# Substitutions in a nanobody against an SRPBCC family protein

Target, an SRPBCC family protein: MAAASAFIDIPVSADQVWQLIGGFNSLPDWLPLVATSESGEGGRLRHLQTVDGTVIVERLQTFDNAGKTYSYSIVEAPFPVTDYLATLRVEALGDGARVTWSGQFTPAGVSTEAAEELFAGVYQGGLAALSGNFAG

Starting binder, a 119-residue nanobody (VHH): EVQLVESGGGLVQAGGSLRLFCAASGFTSFFSDEAWLRQAPGKRREWVALIDNIGTTKYAKSVKDRFTISRDNAKNTVSLQMNSLKPEDTAIYFCAKWSVKSGRLNVSWGQGTQVTVSS

This is the structural model for those sequences.
């Protein structure tokens, strides 16, 4: 089982961050690489298209609005992994917030290191872009 | 702490070209990814181009084949060549550099450089 994780501290409240990122279909609002997200199965699926045209379908697994966290799996994506489960979490940190994006997965046709680097890059790039929404 | 300074912005006619530069200074012991993002008035900041620590590049669809991100290790700069410019490319362009230490992401942003494309 391979894993990747990244976190960033943002100088705004957890509530403010969660308002932007807590909707399962809200990725286009804060992830510049995601062009569209279309809801399916009553909100439990997100049909993503990235700006370079890649199609990704993901399924919501857990959602805790009060705890400001959700987890999701991959239904369809061109990633070399199986058993993908990722978590997005927002925690209060004084007057600010810590956002953690993590995942676990099984490499498929690639090394453990290659799979971990792929998703570390995804989480890091997404969190870096997120920080720009609050930098002013 | 890494400090980033953008330059090369300005006013250009539609169809023209500009080259933006992002100079990095300060302590830079981390391998890191670098990106150009832009923000038009009243809109969210959007990414434009990314170059990772091993040189792999990615582009937003709206700029693909018109913009080229490149790195000059000797000058410690990242540049964005922008060709075939359109009025919708008008924005403040920001460079960003990030690195990770023990899972913690650290992002540095420049102050931005204005690009204005007139018809």
């Amino acid at each position: 089982m391979a894993a990747a994780s990244a976190f960033i501290d943002i100088p705004v409240s957890a509530d403010q961050v969660w308002q932007l990122i807590g909707g399962f279909n809200s990725l286009p609002d804060w992830l510049p690489l995601v062009a569209t997200s279309e809801s399916g199965e009553g909100g439990r699926l997100r049909h993503l298209q990235t700006v370079d045209g890649t199609v990704i379908v993901e399924r919501l697994q857990t959602f805790d609005n009060a705890g400001k966290t959700y987890s999701y799996s991959i239904v369809e994506a061109p990633f070399p992994v199986t058993d993908y489960l990722a978590t997005l979490r927002v925690e209060a940190l004084g007057d600010g917030a810590r956002v953690t994006w993590s995942g676990q997965f099984t490499p498929a046709g690639v090394s453990t290191e290659a799979a971990e680097e792929l998703f570390a890059g995804v989480y890091q790039g997404g969190l870096a872009a997120l920080s720009g929404n609050f930098a002013g | 702490e890494v400090q980033l300074v953008e330059s090369g912005g300005g006013l250009v006619q539609a169809g023209g070209s500009l080259r933006l530069f992002c100079a990095a200074s300060g302590f830079t012991s981390f391998f890191s990814d670098e990106a150009w993002l832009r923000q038009a008035p009243g809109k969210r900041r959007e990414w434009v181009a990314l170059i990772d620590n091993i040189g792999t590049t990615k582009y937003a669809k709206s700029v693909k084949d018109r913009f080229t991100i490149s790195r000059d290790n000797a000058k410690n700069t990242v540049s964005l060549q922008m060709n075939s410019l359109k009025p919708e490319d008008t924005a403040i362009y920001f460079c960003a550099k990030w690195s990770v230490k023990s899972g913690r992401l650290n992002v540095s942003w420049g102050q931005g450089t204005q690009v204005t494309v007139s018809s």

The site spans a target strand carrying F7, I8 and D9, a helix that includes Q124 to G132, and a loop holding P32 and L33. The nanobody's CDR3 runs along the strand, where its G103 and L105 form backbone hydrogen bonds with target F7 and its R104 pairs with target D9. Binder W98, V100, L105, V107 and W109 meet the helix, while framework W47 rests on the target loop.

All structures and binding outcomes here come from computation, not from measurement. Residues are numbered sequentially along each chain, without an antibody numbering scheme. Each step is made on, and compared with, the best design so far, called the current lead.

## Step 1: V100→Q + S102→W

With V100→Q + S102→W in CDR3, the nanobody is less likely to bind, by the model. In the starting design, V100 lies against target Q124 and S102 only grazes target F7. Both replacements are larger, and the variant cannot be placed reliably on the target. Crowding is a plausible cause, though it cannot be assigned to either substitution. The starting design remains the current lead.

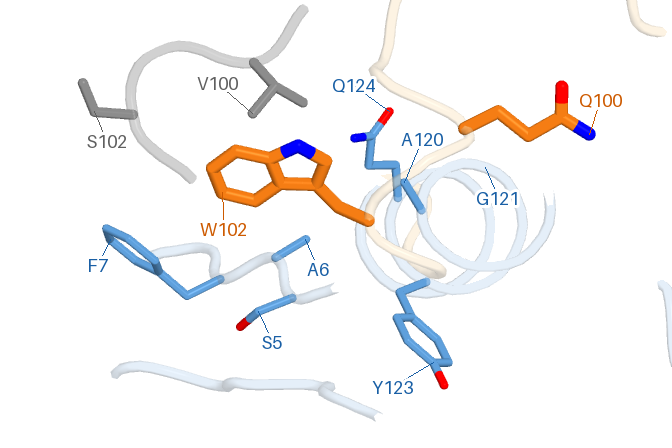
V100→Q + S102→W laid onto the earlier design's pose near target F7, Y123 and Q124, with old side chains in gray, new ones in orange and target residues in blue. In every panel, a dashed line is a polar contact in that particular model; the text counts only contacts that most of the models share.

## Step 2: V100→S

V100→S is computed to be favorable. Serine sits against target Q124 just as valine does, so the partner is unchanged. A small hydroxyl-bearing side chain may suit the polar glutamine better than a branched hydrocarbon, although no new hydrogen bond appears at this position. The variant becomes the current lead.

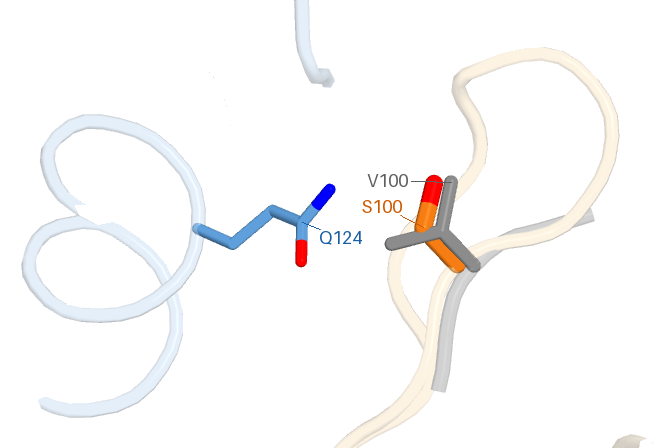
V100→S beside target Q124.

## Step 3: L105→D

L105→D makes the nanobody far less likely to bind, by the model. This CDR3 leucine joins two parts of the site: its backbone bonds to target F7, while its side chain nestles among target I8, Q124, L127 and A128. With aspartate, no dependable binding mode emerges. The likely cost is that of putting a charge, stripped of its water, into a largely nonpolar patch. Leucine stays.

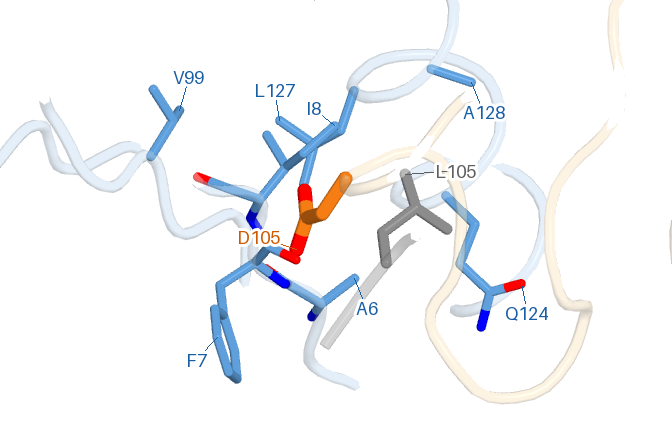
L105→D laid onto the earlier pose, among target F7, I8, Q124, L127 and A128.

## Step 4: Y59→M + R104→S

The pair Y59→M + R104→S is computed to be strongly unfavorable. In the current lead, Y59 of CDR2 only brushes target D52, whereas R104 of CDR3 lies on target F7 and forms a salt bridge with target D9, close to the like charge of target R98. The variant's placement is uncertain. Serine cannot keep the salt bridge, which makes it the more obvious suspect, but this step does not separate the substitutions. Neither is kept.

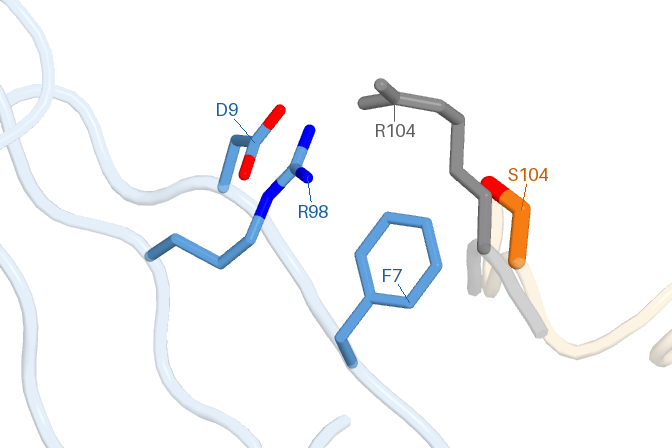
R104→S with target F7, D9 and R98.

## Step 5: G103→W + L105→S

By the model, a nanobody carrying G103→W + L105→S is much less likely to bind. Both original residues hydrogen-bond to the backbone of target F7, and after the change the model settles on no convincing complex. Serine would leave most of the leucine's space between strand and helix empty, and tryptophan adds bulk where glycine has no side chain. Either could disturb the pairing with the strand. The current lead is unchanged.

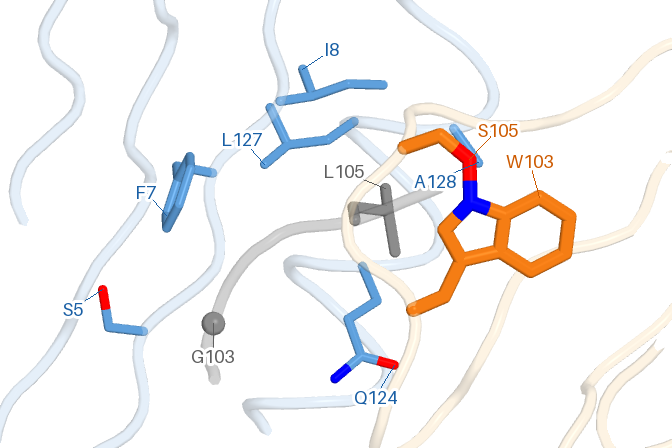
G103→W + L105→S superposed on the earlier pose, with target S5, F7, I8, Q124, L127 and A128.

## Step 6: F31→K + I54→R

F31→K + I54→R is computed to be strongly favorable. Neither F31 in CDR1 nor I54 in CDR2 has a lasting contact with the target. K31 has none either, but R54 forms a salt bridge with target E117. Elsewhere, binder W109 loses a hydrogen bond to the backbone of target A128.

The new charge pair is the most visible explanation, since a long, positive arginine can engage a carboxylate as isoleucine cannot. An indirect contribution from K31 remains possible. Both substitutions join S100 in the current lead.

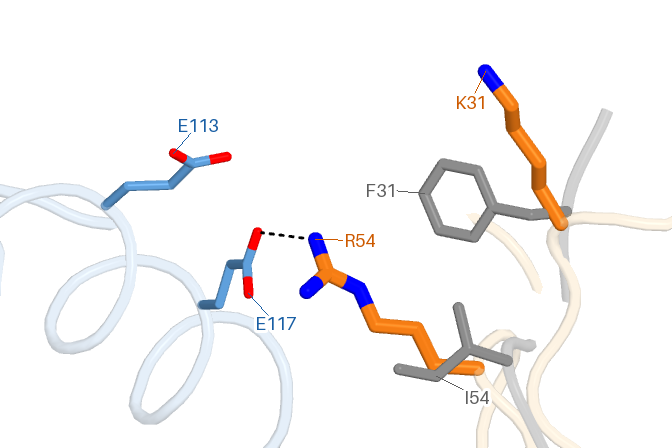
F31→K + I54→R, with target E113 and E117.

## Step 7: L105→Y

With L105→Y, binding is far less likely, by the model. Leucine fits between target I8 on the strand and Q124, L127 and A128 on the helix, while the tyrosine variant has no well-defined position on the target. Its rigid ring and hydroxyl probably fit this space poorly. Taken with the aspartate result, this suggests that both shape and nonpolar character matter. L105 is retained.

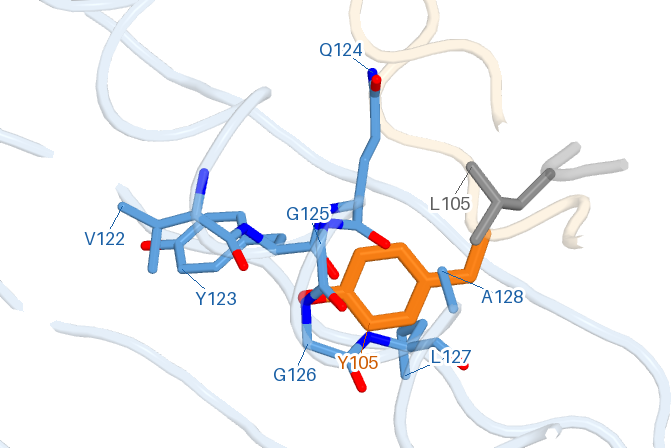
L105→Y laid onto the earlier pose beside target residues V122 to A128.

## Step 8: R104→E + V107→M

R104→E + V107→M comes out as highly unfavorable in the computation. In the current lead, R104 pairs with target D9, and V107, further along CDR3, touches target A128. The variant yields no trustworthy arrangement of the chains. Glutamate would face D9 with a repelling charge, and the longer methionine may crowd the helix, but their shares of the loss are unknown. Both are dropped.

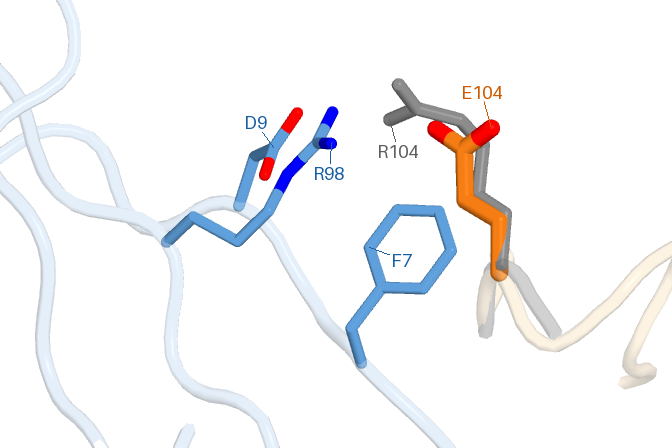
R104→E near target F7, D9 and R98.

## Step 9: R104→S

On its own, R104→S leaves the nanobody less likely to bind, by the model. Serine still touches target F7, but the salt bridge to target D9 is gone. The close approach to the positive target R98 also disappears, so the attraction to D9 appears to outweigh that repulsion. The penalty is smaller than in step 4, though the lead has changed since then and the difference cannot simply be charged to Y59→M. Arginine stays.

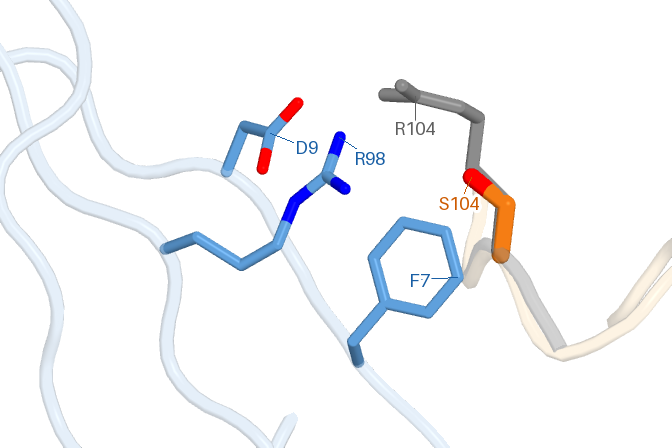
The single substitution R104→S, with target F7, D9 and R98.

## Step 10: R104→N

R104→N is computed to be unfavorable by a large margin. Like serine, asparagine keeps contact with target F7 and gives up the salt bridge to target D9. In addition, binder W98 and S100 both lose their packing against target Q124. This wider loosening of CDR3 from the helix may explain why asparagine fares worse than serine. The current lead keeps R104.

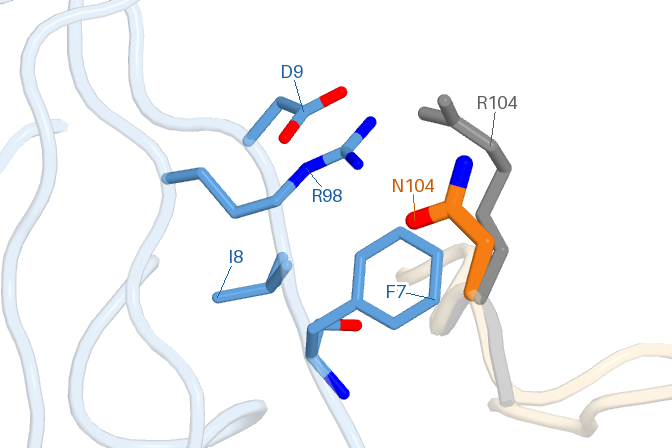
R104→N alongside target F7, I8, D9 and R98.

## Step 11: K101→E + S102→D

After K101→E + S102→D, the nanobody is about as likely to bind as before, by the model. Position 101 makes no persistent target contact as lysine or glutamate, and position 102 only skims target F7 as serine or aspartate. This stretch of CDR3 absorbs a sizeable shift toward negative charge, probably because its side chains are so little involved in the interface. The substitutions are not carried forward.

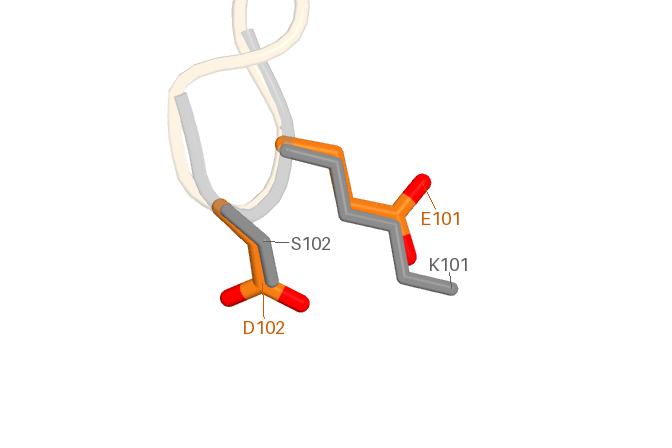
K101→E + S102→D, with no target residue near enough to be drawn.

## Step 12: E34→T + N53→Y

E34→T + N53→Y makes the nanobody more likely to bind, by the model. Position 34 in CDR1 has no stable target contact before or after. In CDR2, Y53 just reaches target E117, where N53 has no steady partner. So light a touch does not explain the gain, and neither substitution can be credited alone. Both enter the current lead.

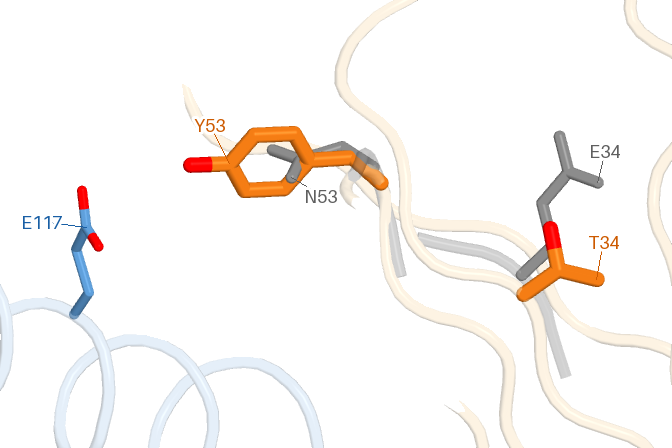
E34→T + N53→Y, with target E117.

## Step 13: L105→Y

Made on the updated lead, L105→Y is computed to be strongly unfavorable. Leucine still bonds through its backbone to target F7 and fills the space by target I8, Q124, L127 and A128, and with tyrosine the model again fails to seat the nanobody with confidence. The changes at binder positions 34 and 53 do not rescue it, which is consistent with a local problem of fit. Leucine is kept.

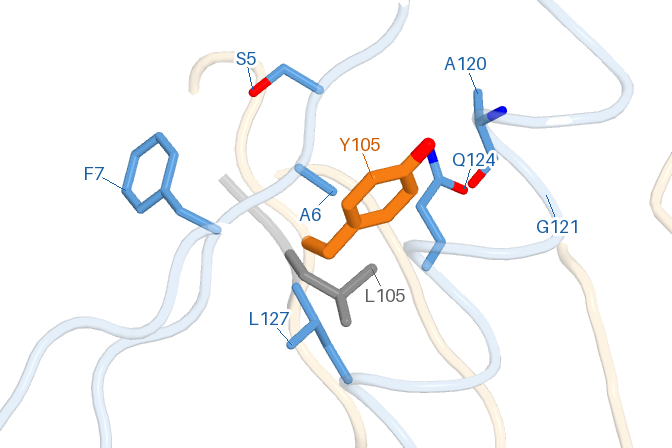
L105→Y overlaid on the earlier pose, near target A6, F7, Q124 and L127.

## Step 14: Y53→V + Y59→Q

The CDR2 pair Y53→V + Y59→Q is computed to be unfavorable. The faint contacts of Y53 with target E117 and of Y59 with target D52 both vanish. Nearby, binder A60 no longer rests on target V51, and binder K61 loses its backbone hydrogen bond to that residue. Binder V107 gains contact with target I8, evidently without making up the loss. Y59 may help hold its neighbors against the target loop, but its effect is not isolated. Both tyrosines stay.

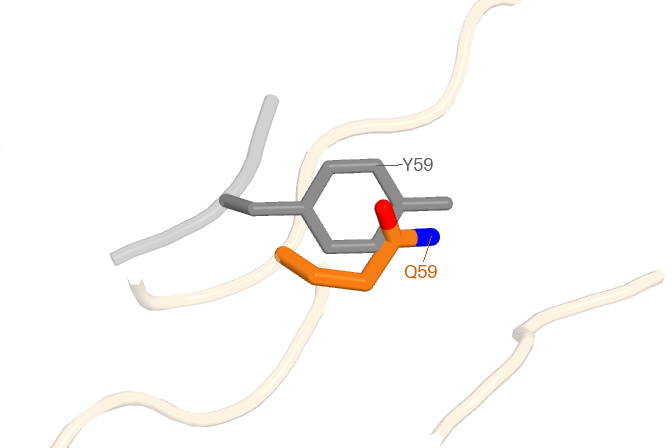
Y59→Q, with no target residue close enough to appear.

## Step 15: G103→M

By the model, G103→M leaves the nanobody much less likely to bind. Methionine preserves the backbone hydrogen bond with target F7 and adds contact with target S5, while binder S100 comes away from target Q124. These contacts only partly account for so large a drop. Glycine may allow a backbone shape or a close approach that bulky residues hinder, which would also fit the tryptophan variant in step 5. G103 is retained.

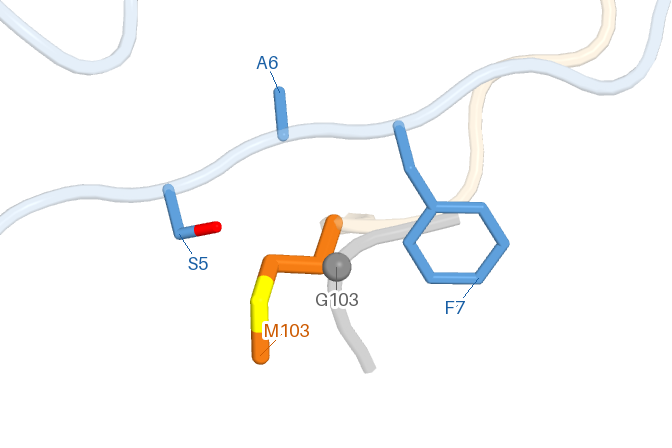
G103→M next to target S5, A6 and F7.

## Step 16: S100→H

S100→H is unfavorable in the computation. Histidine lies against target Q124 as serine does, and binder V107 picks up contact with target I8, so no lost contact explains the result. Size offers a possible reading: serine does better here than valine or histidine, and the glutamine-containing pair in step 1 also falls behind. The current lead keeps serine.

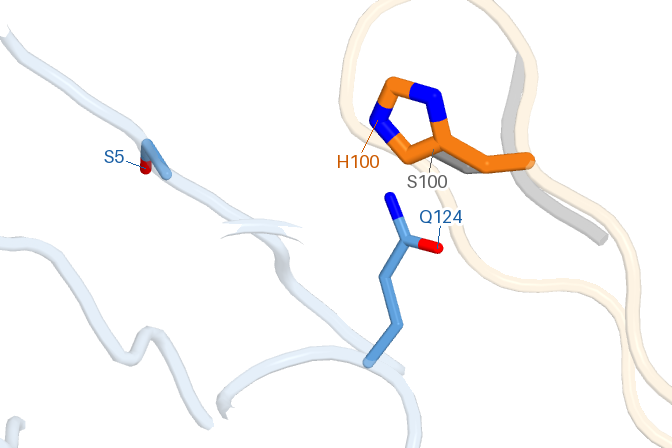
S100→H with target S5 and Q124.

## Step 17: W98→V + R104→W

With W98→V + R104→W, the nanobody is far less likely to bind, by the model. In the current lead, the broad ring of CDR3 residue W98 covers target Q124, G125 and A128, while R104 engages target F7 and D9. No reliable complex is predicted for the variant. Valine is probably too small to cover the flat helix surface at G125, and tryptophan cannot form the salt bridge. Since replacing R104 is costly by itself, the part played by W98→V is unknown. Neither is adopted.

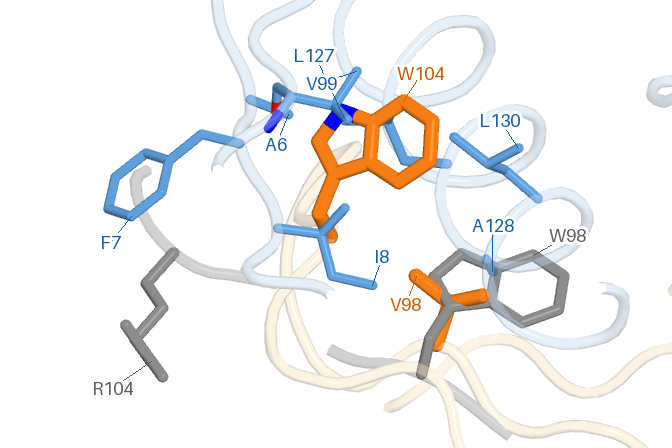
W98→V + R104→W laid onto the earlier pose, with target F7, I8, L127 and A128.

## Step 18: Y53→V + R54→H

Y53→V + R54→H is computed to be unfavorable. Valine loses the tyrosine's light touch on target E117, and histidine makes only glancing contact where arginine forms a salt bridge. Histidine is shorter and mostly uncharged at neutral pH, so the result supports a role for that charge pair, although position 53 changes along with it. The current lead stands.

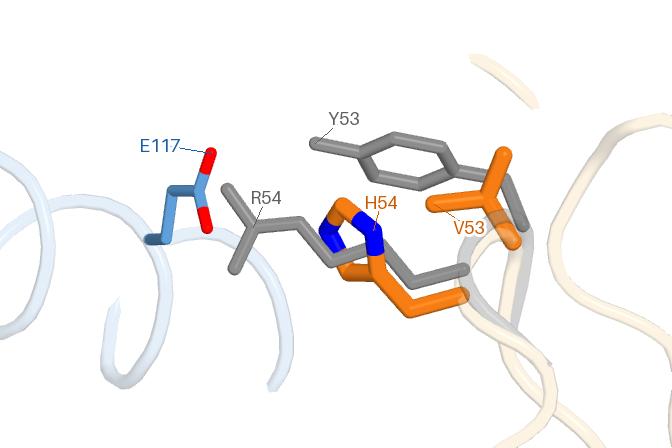
Y53→V + R54→H beside target E117.

## The final design

The best design overall is the lead from step 12: EVQLVESGGGLVQAGGSLRLFCAASGFTSFKSDTAWLRQAPGKRREWVALIDYRGTTKYAKSVKDRFTISRDNAKNTVSLQMNSLKPEDTAIYFCAKWSSKSGRLNVSWGQGTQVTVSS

It carries F31→K + E34→T + N53→Y + I54→R + V100→S. By the model, it is far more likely to bind than the starting nanobody, and its interface is predicted with confidence.

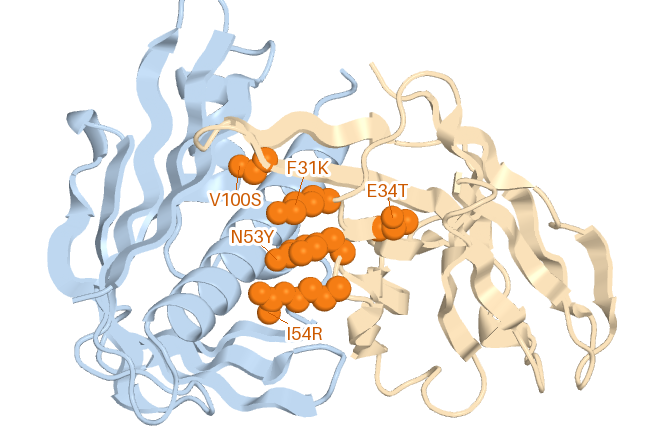
The whole final complex, with the target in pale blue, the binder in pale orange and side chains that differ from the start as orange spheres.

## What this target wants from a binder

The predictions favor a CDR3 that pairs backbone to backbone with target F7. That segment does best with glycine at 103, arginine at 104 to reach target D9, and leucine at 105 to fit between target I8 and the helix. A small serine is preferred at 100, against target Q124. In CDR2, the favored design has arginine at 54, paired with target E117, and tyrosines at 53 and 59, although none of these is tested alone.

The rest of the modelled interface is largely aromatic and nonpolar. Binder W98, V107 and W109 cover the helix, with W109 also hydrogen-bonding to target S131. Framework L37, R44 and W47 meet the patch formed by target P28, P32 and L33, while binder A60 and K61 lie along target V51 and D52.

The predictions argue against bulk at binder position 103, larger residues at 100, neutral or acidic replacements at 104, and charged, small polar or tyrosine side chains at 105. Positions 101 and 102 accept acidic residues together with little computed effect, so they appear to be the easiest place to adjust the binder's charge.